# A nanobody against the strand and helix of PurS

The nanobody covers a patch of phosphoribosylformylglycinamidine synthase subunit PurS where a β-strand runs beside a helix. The strand offers backbone hydrogen bonds and acidic side chains, while leucines and phenylalanines from both elements form a hydrophobic seam between them.

Target sequence: MARVVVDVMLKPEILDPQGQAVQRALPRLGFEGISDVRQGKRFELEVEGPVDAAALARIHELAETFLANTVIEDFTVRVQDADGSERPAGDGSPHGGNTGNATSEGAVA

Starting nanobody: EVQLVESGGGLVQPGRSLTLSCAASGFIDDSYLMGWYRQAPGKQRELVAAIAYNIKIYADSVKGRFTISRDNAKNSIYLQMNSLRPEDTALYYCARSEPNRGIGNPSYWGQGTQVTVSS

In silico complex, binder last:
């Protein structure tokens, strides 16, 4: 059984009220020098069978369709190996109806 | 329109098992993320487990104890709850997530079934 991790974060241009509330409370708790806080969600997916290209495509579809609100959020996908290390497997770029599919992903990869 | 009906709740002692069922009255495609959520008194509703295709998600507090499954022939999902603890006491809801709304905002909810774990 393999694990895949999906992290979901608000897009940088979207205000994060929960992060702002945490950031504003930090000085009263004795933490100074923290200029920004942003919160996200981590999903650990249990996948039966091999995590091949078809499985990753379904996971990207699941993340894009149900785990993230892609109007205001981005996501990243990582595969977790047996030792707990994680390696990249894509991001929240739309999995393409265009010829440029994840052009930003291609530049990063 | 989808209607969801939960069943299988009850009063059980700690350490025992219980199986919840959720029957849907409409077509449930394997690609839709279906899930179990729970709400304890005075707390916010939280995800317990979800399933789409062969992919399952569990809350940390239930991993290894609860198992979600789906039977497409019966248009139903199930939650097998083993090693129940008093903190699992809650009203349990079946729900279907809506595309592009995030997992926390299902559009269709059942009426809920009560699970009480007490000595």
């Amino acid at each position: 059984m393999a694990r895949v991790v999906v992290d979901v974060m608000l897009k940088p241009e979207i205000l994060d009220p929960q992060g702002q509330a945490v950031q504003r409370a930090l000085p009263r708790l004795g933490f100074e020098g923290i200029s920004d806080v942003r919160q996200g969600k981590r999903f650990e997916l249990e996948v039966e069978g091999p995590v091949d290209a078809a499985a990753l495509a379904r996971i990207h579809e699941l993340a894009e369709t149900f785990l993230a609100n892609t109007v205001i959020e981005d996501f990243t996908v990582r595969v977790q190996d047996a030792d707990g290390s994680e390696r990249p497997a894509g991001d929240g770029s739309p999995h393409g109806g265009n010829t440029g599919n994840a052009t930003s992903e291609g530049a990063v990869a | 329109e989808v209607q969801l009906v939960e069943s299988g709740g009850g009063l059980v002692q700690p350490g025992r098992s219980l199986t919840l069922s959720c029957a849907a009255s409409g077509f449930i495609d394997d690609s839709y993320l279906m899930g179990w959520y729970r709400q304890a008194p005075g707390k916010q509703r939280e995800l317990v487990a979800a399933i789409a295709y062969n992919i399952k998600i569990y809350a940390d507090s239930v991993k290894g104890r609860f198992t979600i499954s789906r039977d497409n022939a019966k248009n139903s999902i199930y939650l097998q709850m083993n090693s129940l603890r008093p903190e699992d006491t809650a009203l349990y809801y079946c729900a279907r997530s809506e595309p592009n709304r995030g997992i926390g905002n299902p559009s269709y909810w059942g009426q809920g079934t009560q699970v009480t774990v007490s000595s």

Numbering is sequential along each chain and follows no antibody scheme. The target's strand spans K41 to V47, and the covered part of its helix runs from R58 to L67. Every swap is in the nanobody, and each mutant is built on, and compared with, the best design so far. The structures and the changes in binding are all predictions, with no measurement behind them.

## 1. G104Y

G104, in CDR3, makes no steady contact with the target. Putting tyrosine there is computed to be favorable, and the swap is kept. Y104 rests against target F43, although two CDR1 contacts drop away: Y32 with target F66, and L33 with target L62. Covering an aromatic side chain on the strand probably outweighs those losses.

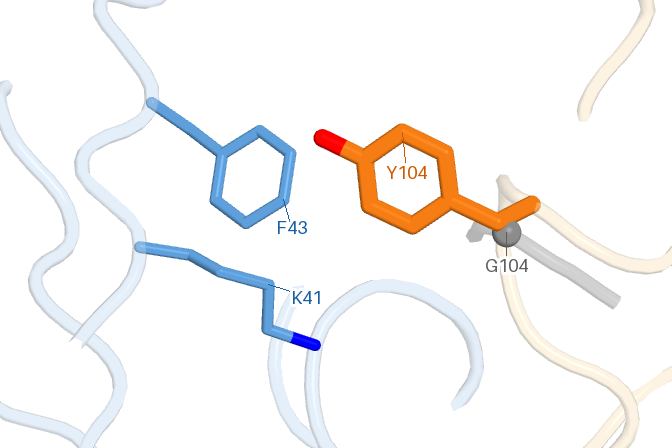
G104Y, with the old residue in gray, the new side chain in orange, and target K41 and F43 in blue. Only one of the repeated predictions is pictured each time, with dashes for its possible hydrogen bonds; the discussion ignores those that don't recur across predictions.

## 2. I55G

I55, in CDR2, sits in the seam against target L45, I59 and L62. The swap to glycine is computed to be strongly unfavorable. The mutant cannot be placed reliably on the target, so its contacts are unknown. The likely cost is the loss of a hydrophobic side chain that bridges strand and helix.

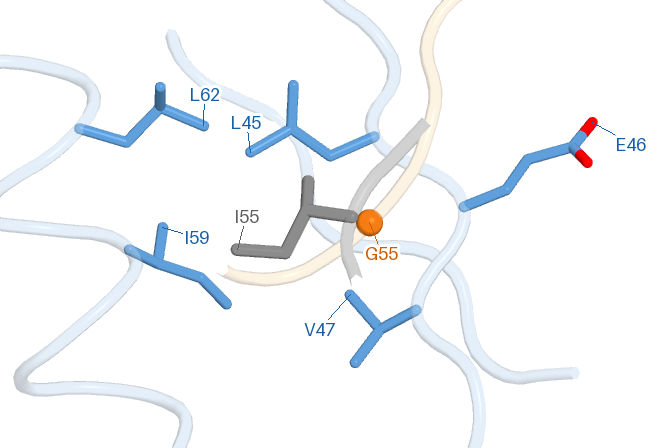
I55G overlaid on the earlier design's pose, near target L45, I59 and L62.

## 3. K56N and N100H

K56, in CDR2, pairs its backbone with target E46 and forms a salt bridge to E48. N100, in CDR3, pairs its backbone with target T65. Together the swaps are computed to be about neutral, and neither is kept. Both backbone hydrogen bonds survive, the salt bridge goes, and H100 adds packing against T65. The backbone may matter most at these positions, or the two effects may cancel.

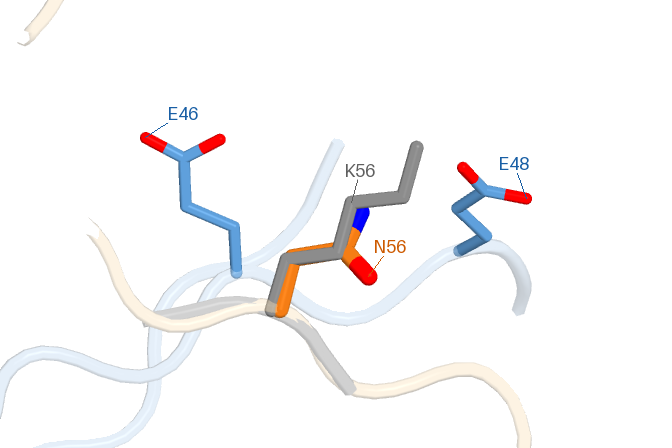
K56N beside target E46 and E48.

## 4. S97V and N100K

In CDR3, S97 lies against target F66, and N100 makes its backbone hydrogen bond to target T65. This pair is computed to be favorable, and both swaps carry forward. V97 and K100 keep the same contacts. Valine plausibly suits a phenyl ring better than a polar serine does, but neither swap is tested alone, so the credit cannot be divided.

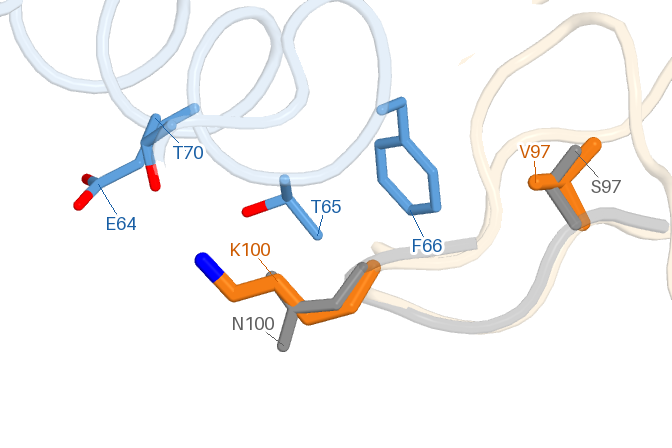
S97V and N100K with target E64, T65, F66 and T70.

## 5. G102W

G102, in CDR3, only grazes target T65 and F66. Tryptophan here is computed to be unfavorable, so glycine stays. W102 does reach target N69, but the added contact apparently fails to pay for itself, perhaps because the loop relies on glycine's backbone freedom.

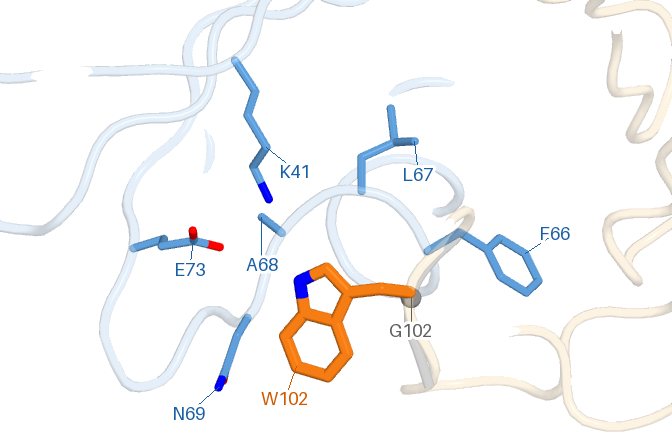
G102W among target F66, L67, A68 and N69.

## 6. I57M

I57, in CDR2, leans on L45 of the target strand. The methionine mutant is computed to be unfavorable and is set aside. M57 still meets L45, while framework K63 now lies close to target R3, a like charge. That repulsion may contribute, as may exchanging a compact, branched side chain for a flexible one.

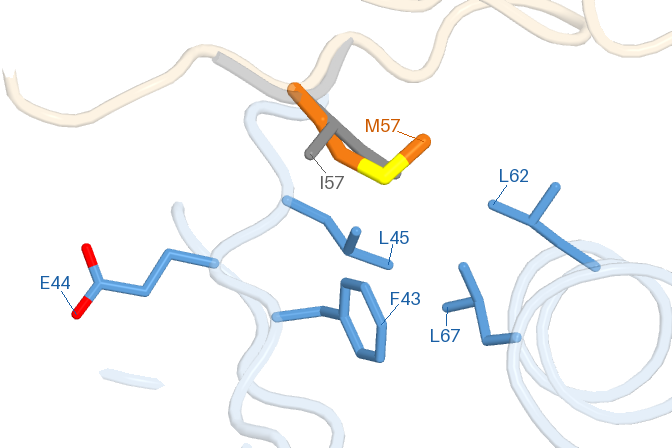
I57M near target F43, L45, L62 and L67.

## 7. V97Y

V97 touches target F66 in the best design so far. Enlarging it to tyrosine is computed to be strongly unfavorable. Y97 still contacts F66, nanobody Y104 gains target K41, and framework K63 again approaches target R3. These contacts do not readily explain so large a penalty; possibly a space that takes serine or valine is too tight for a ring.

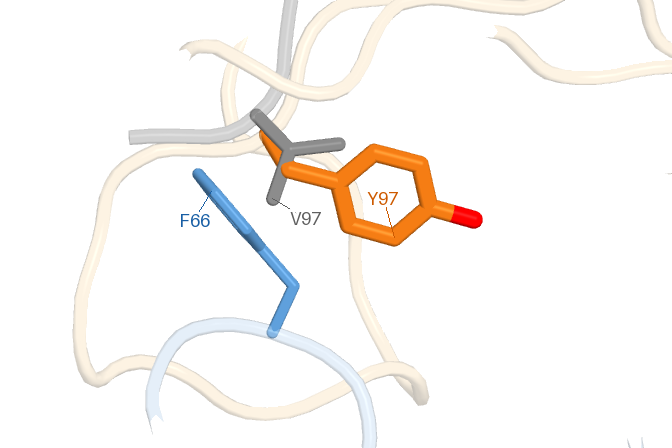
V97Y next to target F66.

## 8. P99Y

P99, in CDR3, rests on T65 of the target helix. With tyrosine in its place, the change is computed to be highly unfavorable, and no trustworthy model of the complex emerges. Proline may help shape the loop, or tyrosine may simply fit poorly this close to the helix.

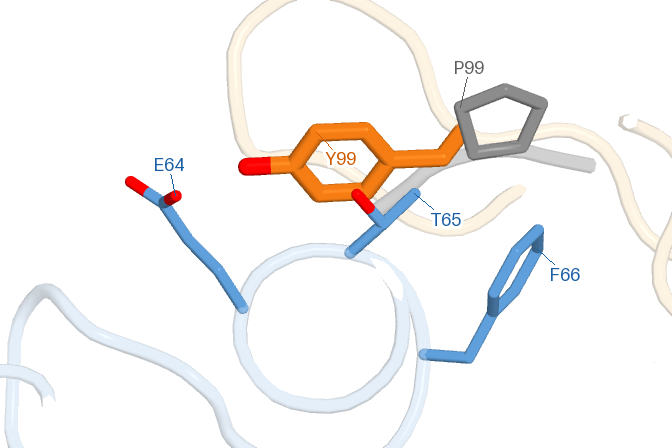
P99Y superimposed on the earlier design's pose, with target E64, T65 and F66.

## 9. Y53W and I55N

In CDR2, Y53 lies against target R58, and I55 contacts target L45, I59 and L62. The double swap is computed to be strongly unfavorable, and the nanobody's placement becomes uncertain. A polar asparagine in the hydrophobic seam is the natural suspect, given I55G, but the tryptophan could share the blame.

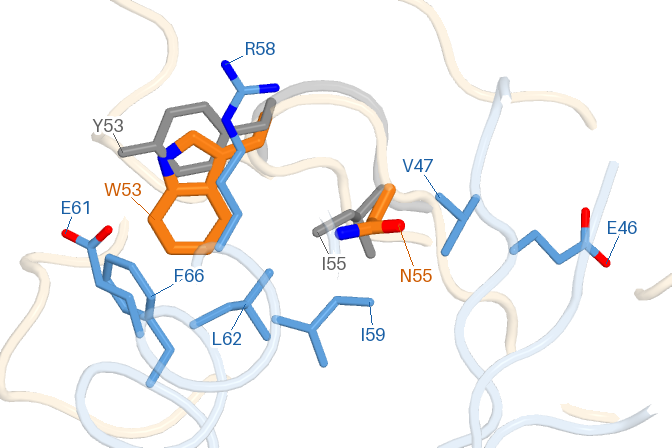
Y53W and I55N overlaid on the earlier design's pose, near target R58, I59 and L62.

## 10. K100R

K100 holds target T65 through a hydrogen bond between backbones. Arginine is computed to make essentially no difference, and lysine remains. R100 preserves both the bond and the positive charge, which fits a position that works mainly through its main chain.

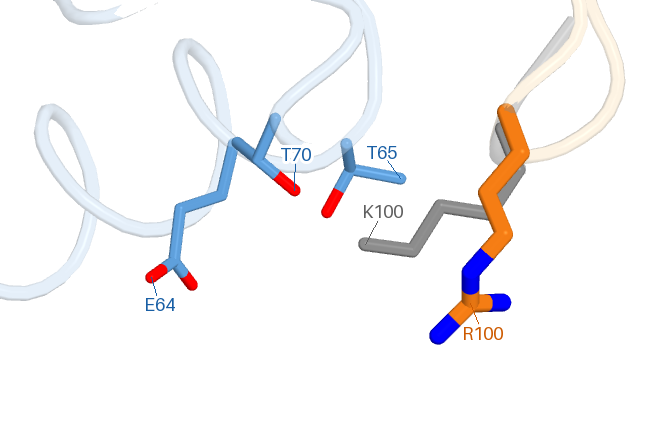
K100R with target E64, T65 and T70.

## 11. A52W and P99H

A52, in CDR2, scarcely reaches target L62, while P99 sits on target T65. The combination is computed to be roughly neutral and is not carried forward. W52 spreads over target R58, E61, L62 and F66, and H99 touches T65 and F66. A gain at one position may be masking a loss at the other, or neither swap may matter much.

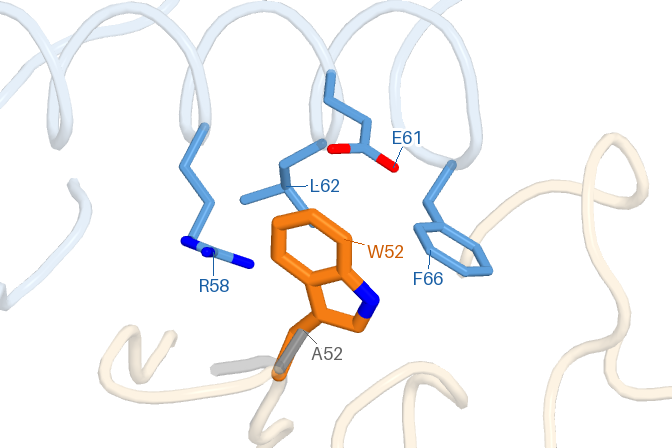
A52W facing target R58, E61, L62 and F66.

## 12. L33R

L33, in CDR1, contacts target F66. Swapping in arginine is computed to be strongly unfavorable. R33 forms a salt bridge with target E61, hydrogen bonds to T65 and lies against L62 and F66, and some other packing is gained too. However, nanobody P99 loses its contact with T65, and K100 loses its backbone bond there. Arginine seems to compete with CDR3 for T65, and bringing a charge into the seam may add to the cost.

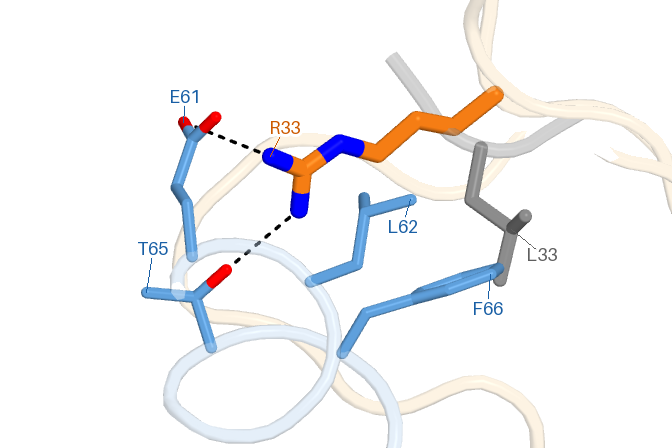
L33R among target E61, L62, T65 and F66.

## 13. I103S

I103, in CDR3, nestles against target F43 and L67 while its backbone bonds to that of F66. Serine is computed to be highly unfavorable, leaving no dependable picture of the complex. A small polar residue presumably cannot fill this end of the seam.

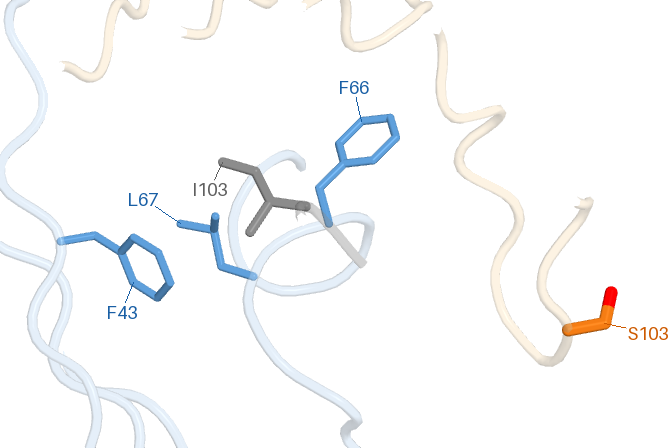
I103S placed on the earlier design's pose, with target F43, F66 and L67.

## 14. L33F

L33, which touches target F66, now becomes phenylalanine. The computed outcome is about even, so leucine stays. F33 contacts target L62 and F66; nanobody Y32 regains F66, and A52 and Y53 meet L62. A larger hydrophobic residue appears to be tolerated, though the extra contacts bring no predicted gain.

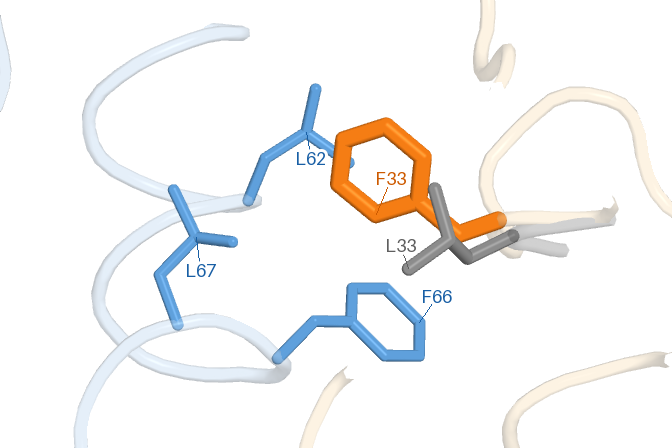
L33F beside target L62, F66 and L67.

## 15. L33S

Here serine replaces the same leucine next to target F66. This is computed to be strongly unfavorable, and the mutant has no well-defined position on the target. Taken with arginine and phenylalanine, the result suggests that position 33 needs a sizeable, nonpolar side chain.

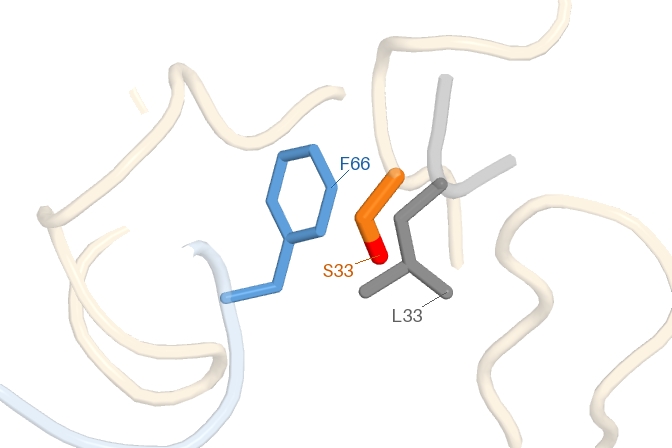
L33S overlaid on the earlier design's pose, next to target F66.

## 16. I103L

I103, lying against target F43 and L67, is exchanged for its isomer leucine. The swap is computed to be unfavorable, though less so than serine. L103 retains both contacts and the backbone bond to target F66, so the contacts offer no explanation. Isoleucine's branching may fit the seam more closely.

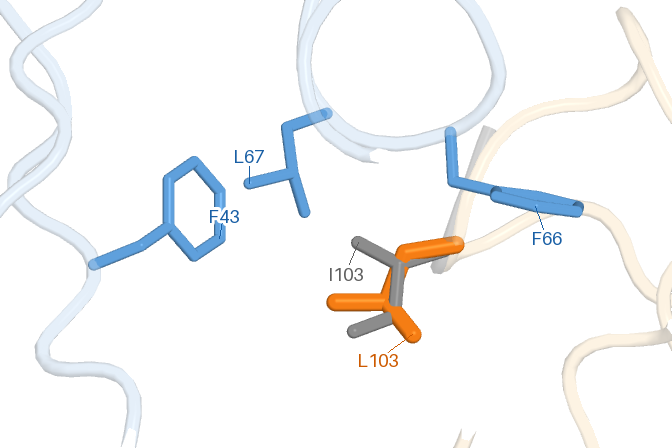
I103L with target F43, F66 and L67.

## 17. Y104W

Y104 covers target F43 in the best design so far. Tryptophan is computed to be unfavorable, and tyrosine is retained. W104 meets the same phenylalanine and finds no new partner, so the larger ring probably adds bulk without improving the fit.

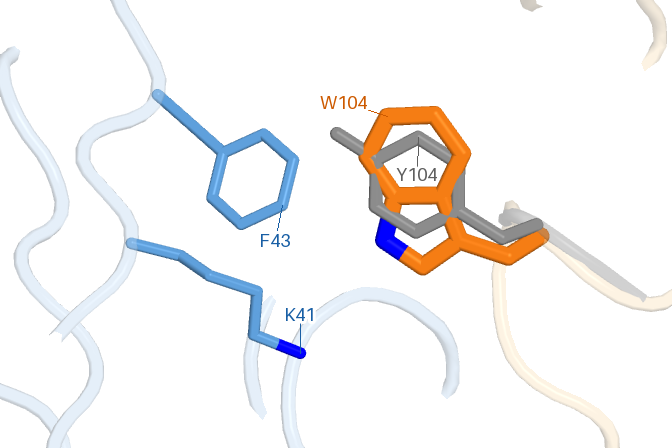
Y104W near target K41 and F43.

## 18. A52F

A52 makes only glancing contact with target L62. Phenylalanine here is computed to be favorable, and the swap is kept. F52 settles against target E61, L62 and F66, while nanobody K56 gains packing with target E48, and P99 with F66. The ring likely fills space over the helix that alanine leaves empty. Tryptophan reaches this surface too, but it comes paired with P99H, so the two rings cannot be compared directly.

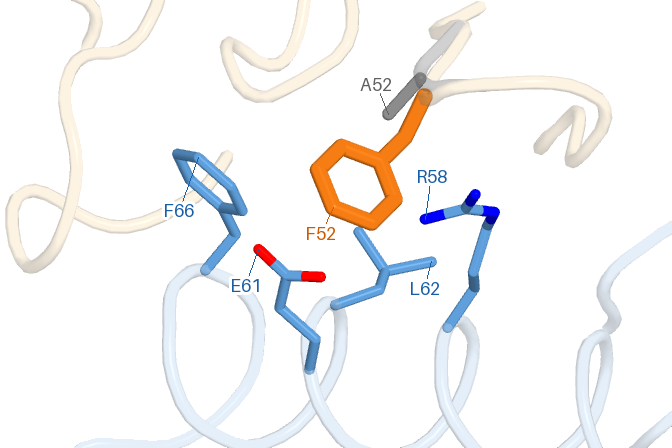
A52F facing target R58, E61, L62 and F66.

## What PurS wants from a binder

The best design overall carries A52F, S97V, N100K and G104Y. It is computed to be far more favorable than the start, and its interface is modelled with moderate confidence.

Final nanobody: EVQLVESGGGLVQPGRSLTLSCAASGFIDDSYLMGWYRQAPGKQRELVAAIFYNIKIYADSVKGRFTISRDNAKNSIYLQMNSLRPEDTALYYCARVEPKRGIYNPSYWGQGTQVTVSS

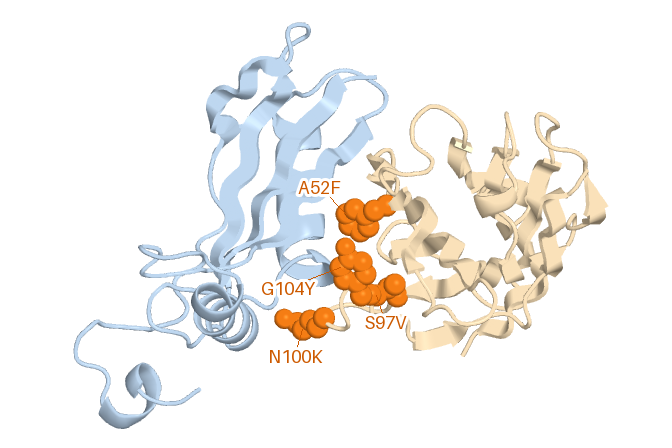
The final complex, with the target in pale blue, the nanobody in pale orange, and side chains that differ from the start as orange spheres.

The predictions favor a binder that fills the hydrophobic seam with closely fitted side chains. Nanobody I55 sits against target L45, I59 and L62, and I103 against target F43 and L67, with I57 adding support at L45. Around target F66, the preferred set is leucine or phenylalanine at nanobody position 33, phenylalanine at 52, a small residue such as valine at 97, and proline at 99. Tyrosine is the best of the residues tried at 104 for covering target F43.

Backbone hydrogen bonds flank this core, joining nanobody N54 and K56 to target E48 and E46, and K100 to target T65. The side chain at 100 appears fairly free to vary.

The predictions disfavor glycine or polar residues at the hydrophobic anchors, arginine at 33, tyrosine at 97 or 99, and tryptophan at 102 or 104. Extra contacts alone are a poor guide: the added bulk they favor covers nonpolar target surface while leaving the backbone bonds intact.